User: A glycine, flanked by a lysine and a glutamate, sits on a strand of this Enterobacterales peptidase. What suits the site around it?

Target: MPFRTVIKWLHRLTTLALLIMVIGFAWLNHQPNPRESDKLLRTYKISNSVWLYMTANDQGGATVPTIYRYYLSHALKGKDADIVQQLSTKSPVLEGTGSISEARINEKGEVAITYSGKVFSLHENVSDLRFTIKP

Starting nanobody: QVQLVESGGGLVQAGGSLRLSCAASGFTFEPIAAAWYRQAPGKEREWVAAIIQETGSTKYADSVKGRFTISRDNAKNTVYLQMNSLKPEDTAVYYCYVLGLRSYWGQGTQVTVSA

Reply: Every structure and outcome here is computed from models of the interface, not measured. Numbering is sequential along each chain, without an antibody scheme, and all changes are in the nanobody.

User: In what direction, if any, would A35D, Y97W, L99R and S103N move binding? A35 and Y97 graze the target's K108–E110 stretch, L99 rests on target E110 and V111, and S103 hydrogen-bonds to target D128.

Reply: Downward, by prediction, so the starting design stays. No reliable pose emerges. New charges may disrupt packing, but no single change can be blamed.

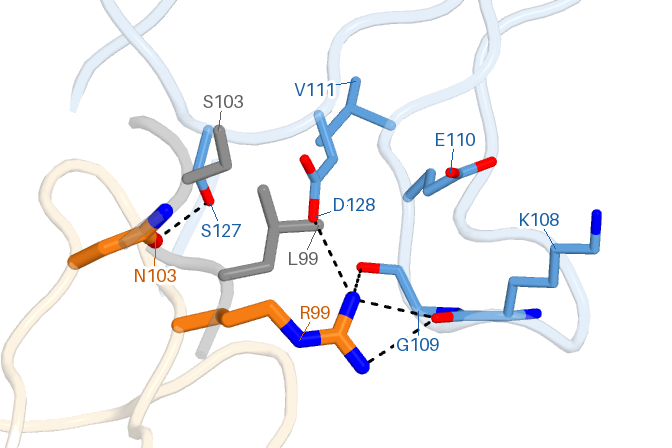
L99R and S103N near target E110, V111 and D128, with old side chains gray, new ones orange and target residues blue. Here and below, any dashes link polar atoms that lie close in one sampled model; only those that persist from model to model count as bonds in the text.

User: I32, in CDR1, lies against target S47, V50 and I105. Would you keep the I32A variant or drop it?

Reply: Keep it; predicted binding improves greatly, making it the best design so far. Alanine only brushes those residues, while binder Y97 gains a hydrogen bond to the target's G109 backbone. Less bulk probably lets neighbouring residues settle better.

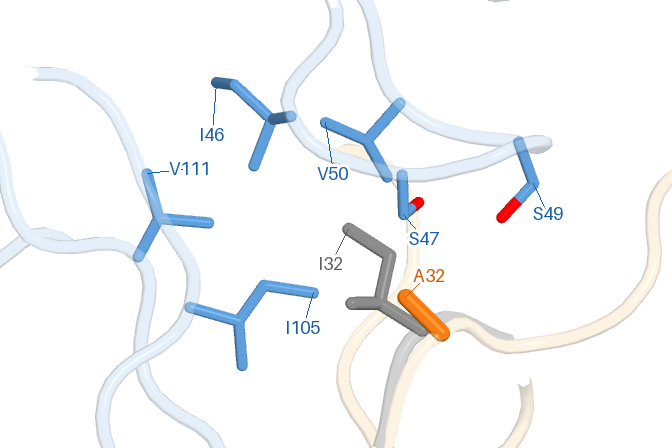
I32A beside target S47, V50 and I105.

User: True or false: E30D, A32I, Q53Y and G100S together would outperform the best design so far. E30's backbone bonds to target S49, A32 and G100 skim target V50, and Q53 has no steady partner.

Reply: False; the variant is predicted to underperform badly and cannot be placed confidently. Restoring isoleucine is a plausible cause, though not isolated here.

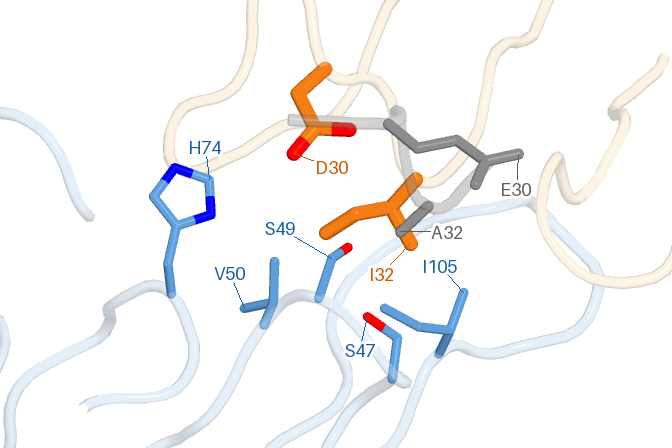
A32I and E30D near target S49, V50 and I105.

User: Describe the shift in predicted affinity from A32W alone, at that lightly touching alanine.

Reply: Predicted affinity falls sharply, with no dependable pose. The space by target V50 and I105 seems to suit a methyl group better than isoleucine or a double ring.

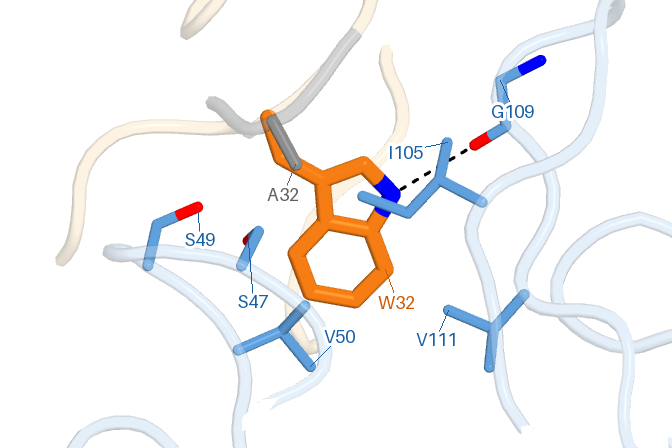
A32W among target S47, V50 and I105.

User: L101, in CDR3, nestles against target V50, S73 and H74. What does L101Q do to binding?

Reply: It weakens predicted binding. Glutamine only grazes target L72 and S73, suggesting that a polar amide covers this partly hydrophobic patch poorly.

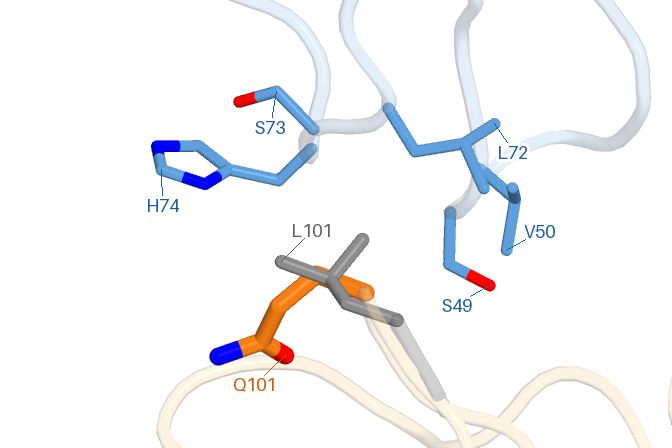
L101Q beside target V50, L72, S73 and H74.

User: F29, in CDR1, leans on target H74. Which way, if any, would F29G move binding?

Reply: Neither; predicted binding stays about level, and F29 remains. Glycine loses the contact, which apparently contributes little.

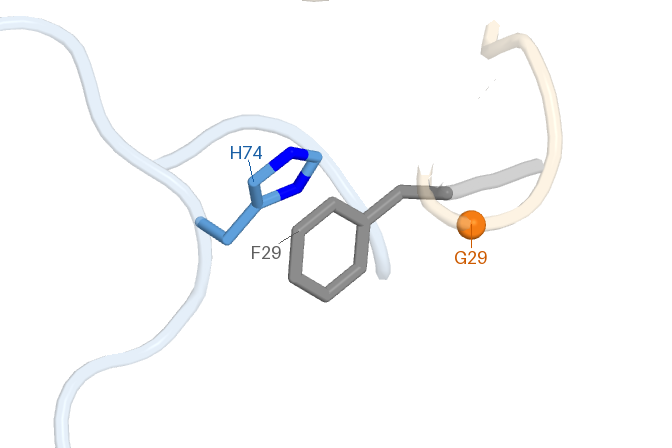
F29G next to target H74.

User: Y97, in CDR3, touches target G109 and bonds to its backbone. Would you keep or drop Y97R?

Reply: Keep it; modelled binding improves, giving a new best design so far. Arginine forms a salt bridge with target E110. That charge pairing likely outweighs the lost contacts, including binder Y37's hydrogen bond to the same glutamate.

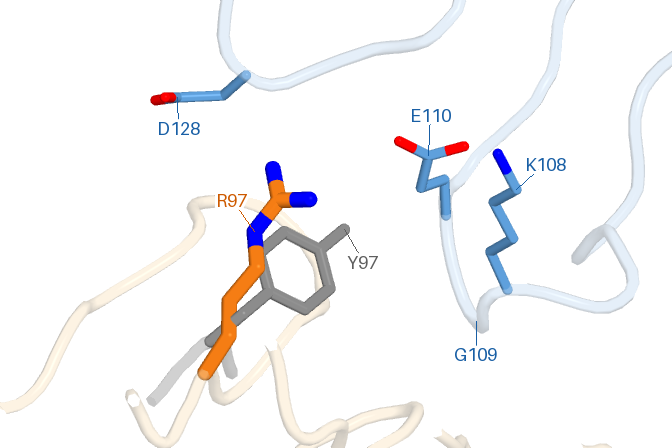
Y97R near target G109, E110 and D128.

User: True or false: adding F29H, A33S, A35L and L99V would beat that design. F29 meets target H74, A33 target G109, and L99 target G109 and E110, while A35 grazes target K108.

Reply: True, by prediction, and all four carry forward. H29 retains its contact, S33 hydrogen-bonds to the target's G109 backbone, L35 covers that glycine, and V99 meets target V111. Framework Y37 and W47 also gain hydrogen bonds. Glycine leaves its backbone accessible, which may reward this close fit, but the credit belongs to the group.

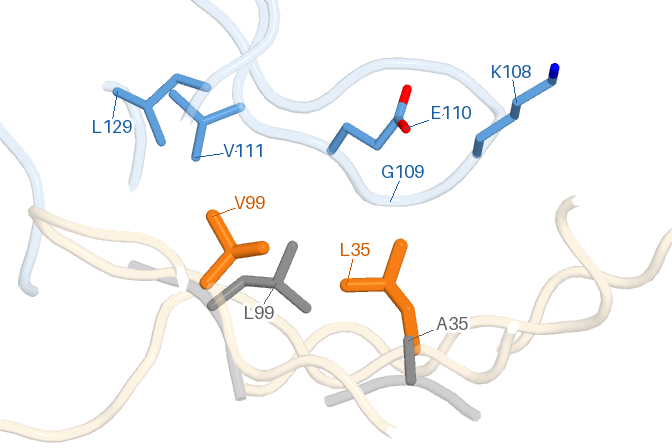
L99V and A35L around target G109, E110 and V111.

User: E54, in CDR2, pairs with target K45 and bonds to the backbone of target N48. How does predicted affinity respond to E54D?

Reply: Predicted affinity holds steady, and E54 stays. The shorter aspartate loses the salt bridge but adds a hydrogen bond to target N48, perhaps an even trade.

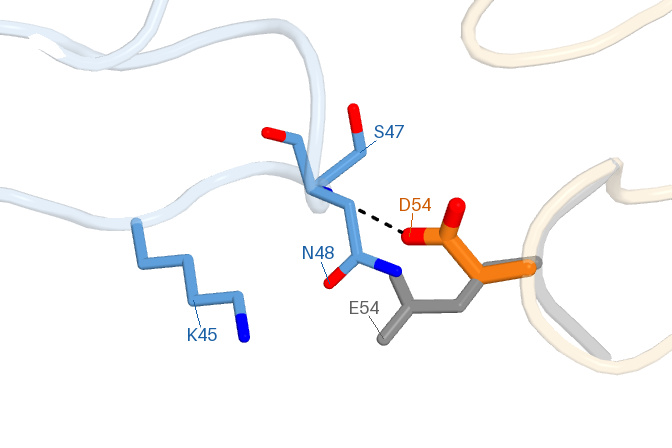
E54D beside target K45 and N48.

User: S103, in CDR3, touches target D128 and bonds to its backbone. What does S103T do to binding?

Reply: Nothing notable in the prediction, so serine stays. Threonine keeps the contact without the hydrogen bond, suggesting that bond is dispensable.

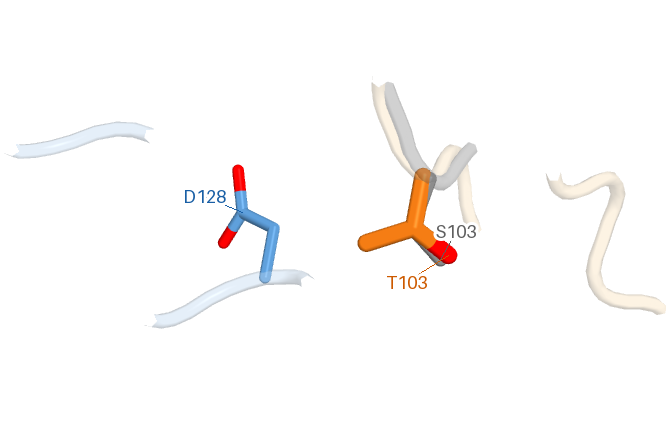
S103T next to target D128.

User: Where would A32T, L35F, L101F and R102K move binding? A32 skims the target around V50, L35 covers target G109, L101 meets target V50, L72 and S73, and R102 touches target N125.

Reply: Far downward, as computed, without a trustworthy pose. Crowding at position 32 would fit earlier variants, but there are no contacts to confirm it.

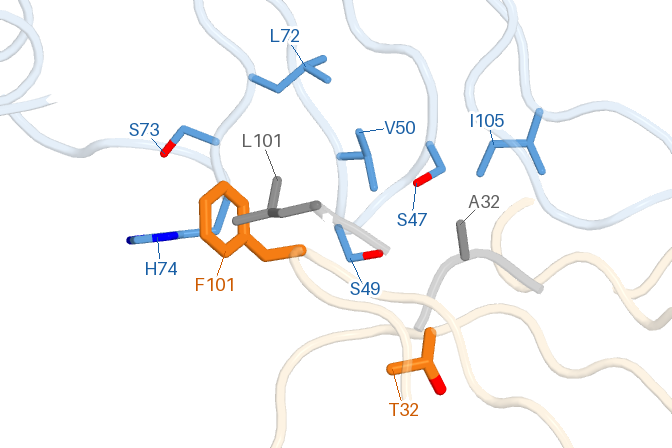
L101F and A32T near target V50, L72 and I105.

User: Would you keep or drop a variant with A50M, I52L, R97K and L101F? A50 grazes target K108 and G109, I52 rests on target I105, R97 pairs with target E110, and L101 covers the target's L72 patch.

Reply: Either way; predicted binding hardly shifts, and the changes are not carried forward. M50 packs more closely, L52 loosens, K97 preserves the salt bridge, and F101 trades target V50 for H74. Gains and losses may cancel.

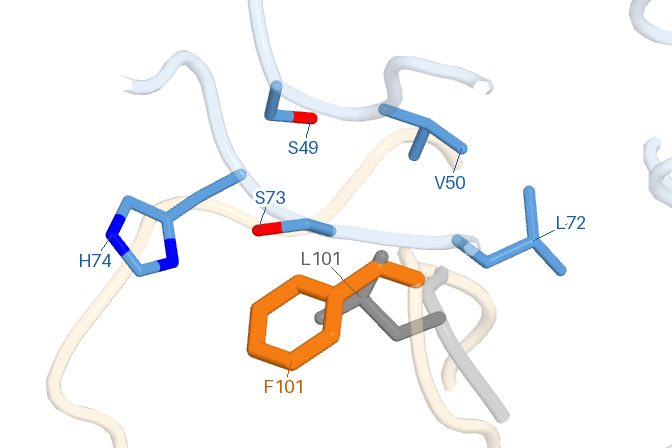
L101F beside target V50, L72, S73 and H74.

User: True or false: A32I, L35M, E54W and L101T would outperform the best design so far. A32 brushes target I105, L35 covers target G109, E54 engages target K45 and N48, and L101 reaches target L72.

Reply: False; expected binding is far worse. I32 presses on target V50 and I105 and M35 broadens its contacts, but W54 has no steady partner and T101 loses target L72. Binder Y37 and W47 also lose hydrogen bonds, so lost polar contacts may outweigh the added packing.

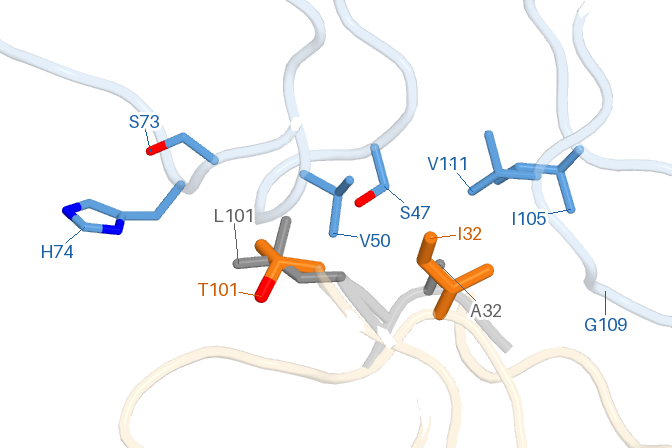
L101T and A32I near target V50, S73 and I105.

User: Describe the effect of L101I alone, replacing the leucine against target V50, L72 and S73.

Reply: Predicted affinity is about the same, so leucine remains. Isoleucine meets target L72, S73 and H74; a similar hydrophobic side chain seems to serve equally well.

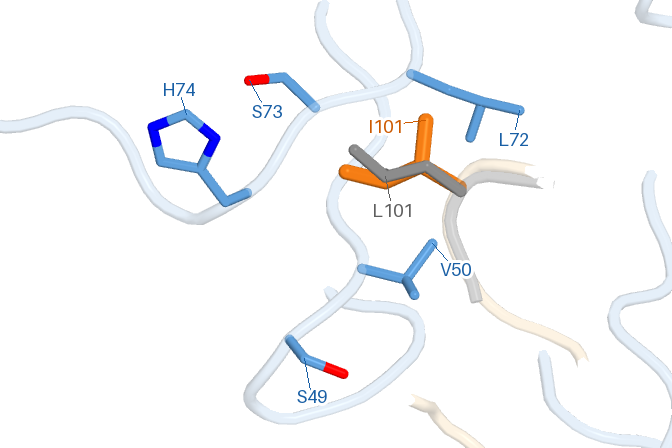
L101I beside target L72, S73 and H74.

User: What do S33T, L35W, V99A and L101Y do to binding? S33 and L35 engage target G109, V99 touches target V111, and L101 covers its usual patch.

Reply: They greatly weaken predicted binding. T33, W35 and Y101 all make contacts, but A99 loses target V111, the nanobody shifts, and its Y37 and W47 hydrogen bonds disappear. Redistributed bulk may unseat it.

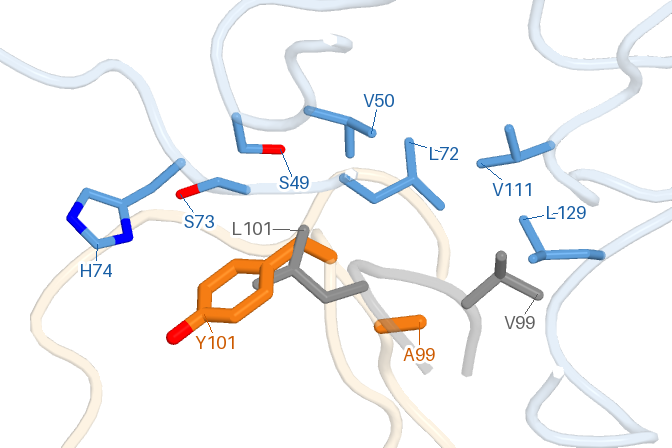
L101Y and V99A near target L72, H74 and V111.

User: In what direction would S33N, L35Y, E54D and L101R move binding? S33, L35 and L101 start from those same contacts, and E54 pairs with target K45.

Reply: Steeply downward in the prediction, with no convincing pose. E54D alone is neutral, so crowding near target G109 or a charge on the hydrophobic patch seems a likelier cause.

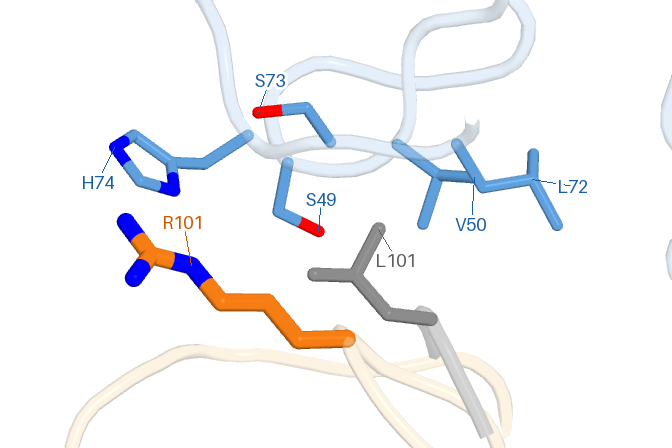
L101R, laid onto the earlier design's pose, near target V50, L72 and H74.

User: Would you keep or drop Q53Y, G56N, G100S and S103G? Q53 and G56, in CDR2, lack steady contacts, G100 grazes target V50, V111 and L129, and S103 bonds to the target's D128 backbone.

Reply: Keep them; predicted binding improves. Y53 and N56 find no steady partner, and S100 and G103 touch only lightly, so their own contacts don't explain it. The benefit may be indirect: binder L35 and R97 gain packing against target E110, and L101 against target H74.

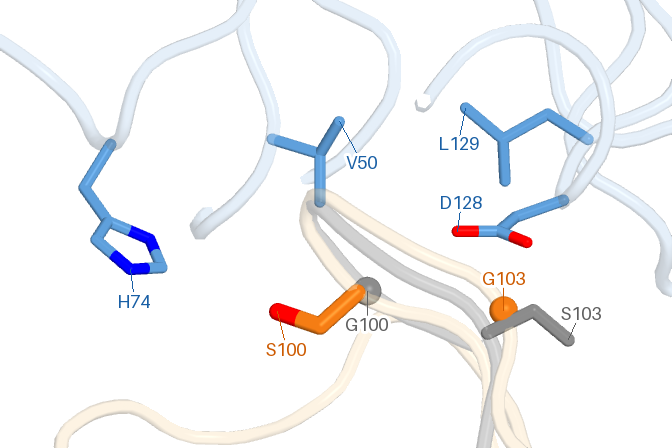
G100S and S103G near target V50, D128 and L129.

User: Which design is best overall?

Reply: That last variant, predicted to bind far better than the start, with a confidently modelled interface. It carries F29H, I32A, A33S, A35L, Q53Y, G56N, Y97R, L99V, G100S and S103G.

Final sequence: QVQLVESGGGLVQAGGSLRLSCAASGFTHEPASALWYRQAPGKEREWVAAIIYETNSTKYADSVKGRFTISRDNAKNTVYLQMNSLKPEDTAVYYCRVVSLRGYWGQGTQVTVSA

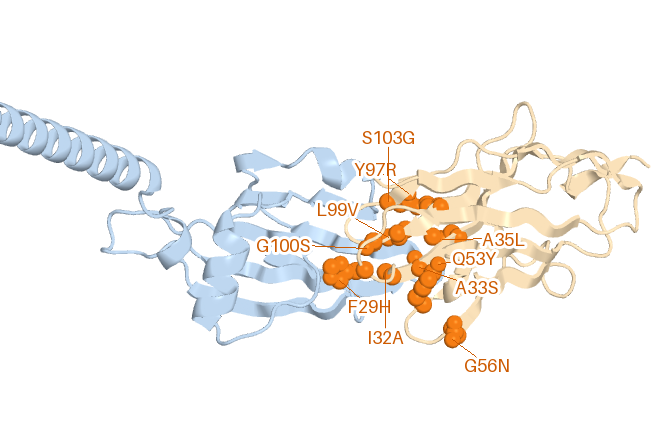
The final complex, target pale blue and binder pale orange, with side chains that differ from the start as orange spheres.

User: What does this target want from a binder?

Reply: The predictions most clearly favor a small residue at binder position 32 and a positive charge at 97, facing target E110. At 101 they favor a hydrophobic side chain such as leucine or isoleucine. S33, L35 and V99, supported only as part of a group, fit the target's G109–V111 strand, alongside hydrogen bonds from framework Y37 and W47. Binder E54 and R102 add salt bridges to target K45 and D128, though aspartate also serves at 54.

The predictions disfavor bulk at 32 and glutamine at 101. Aromatic rings at 35 also merit caution, although they appear only in variants with several changes.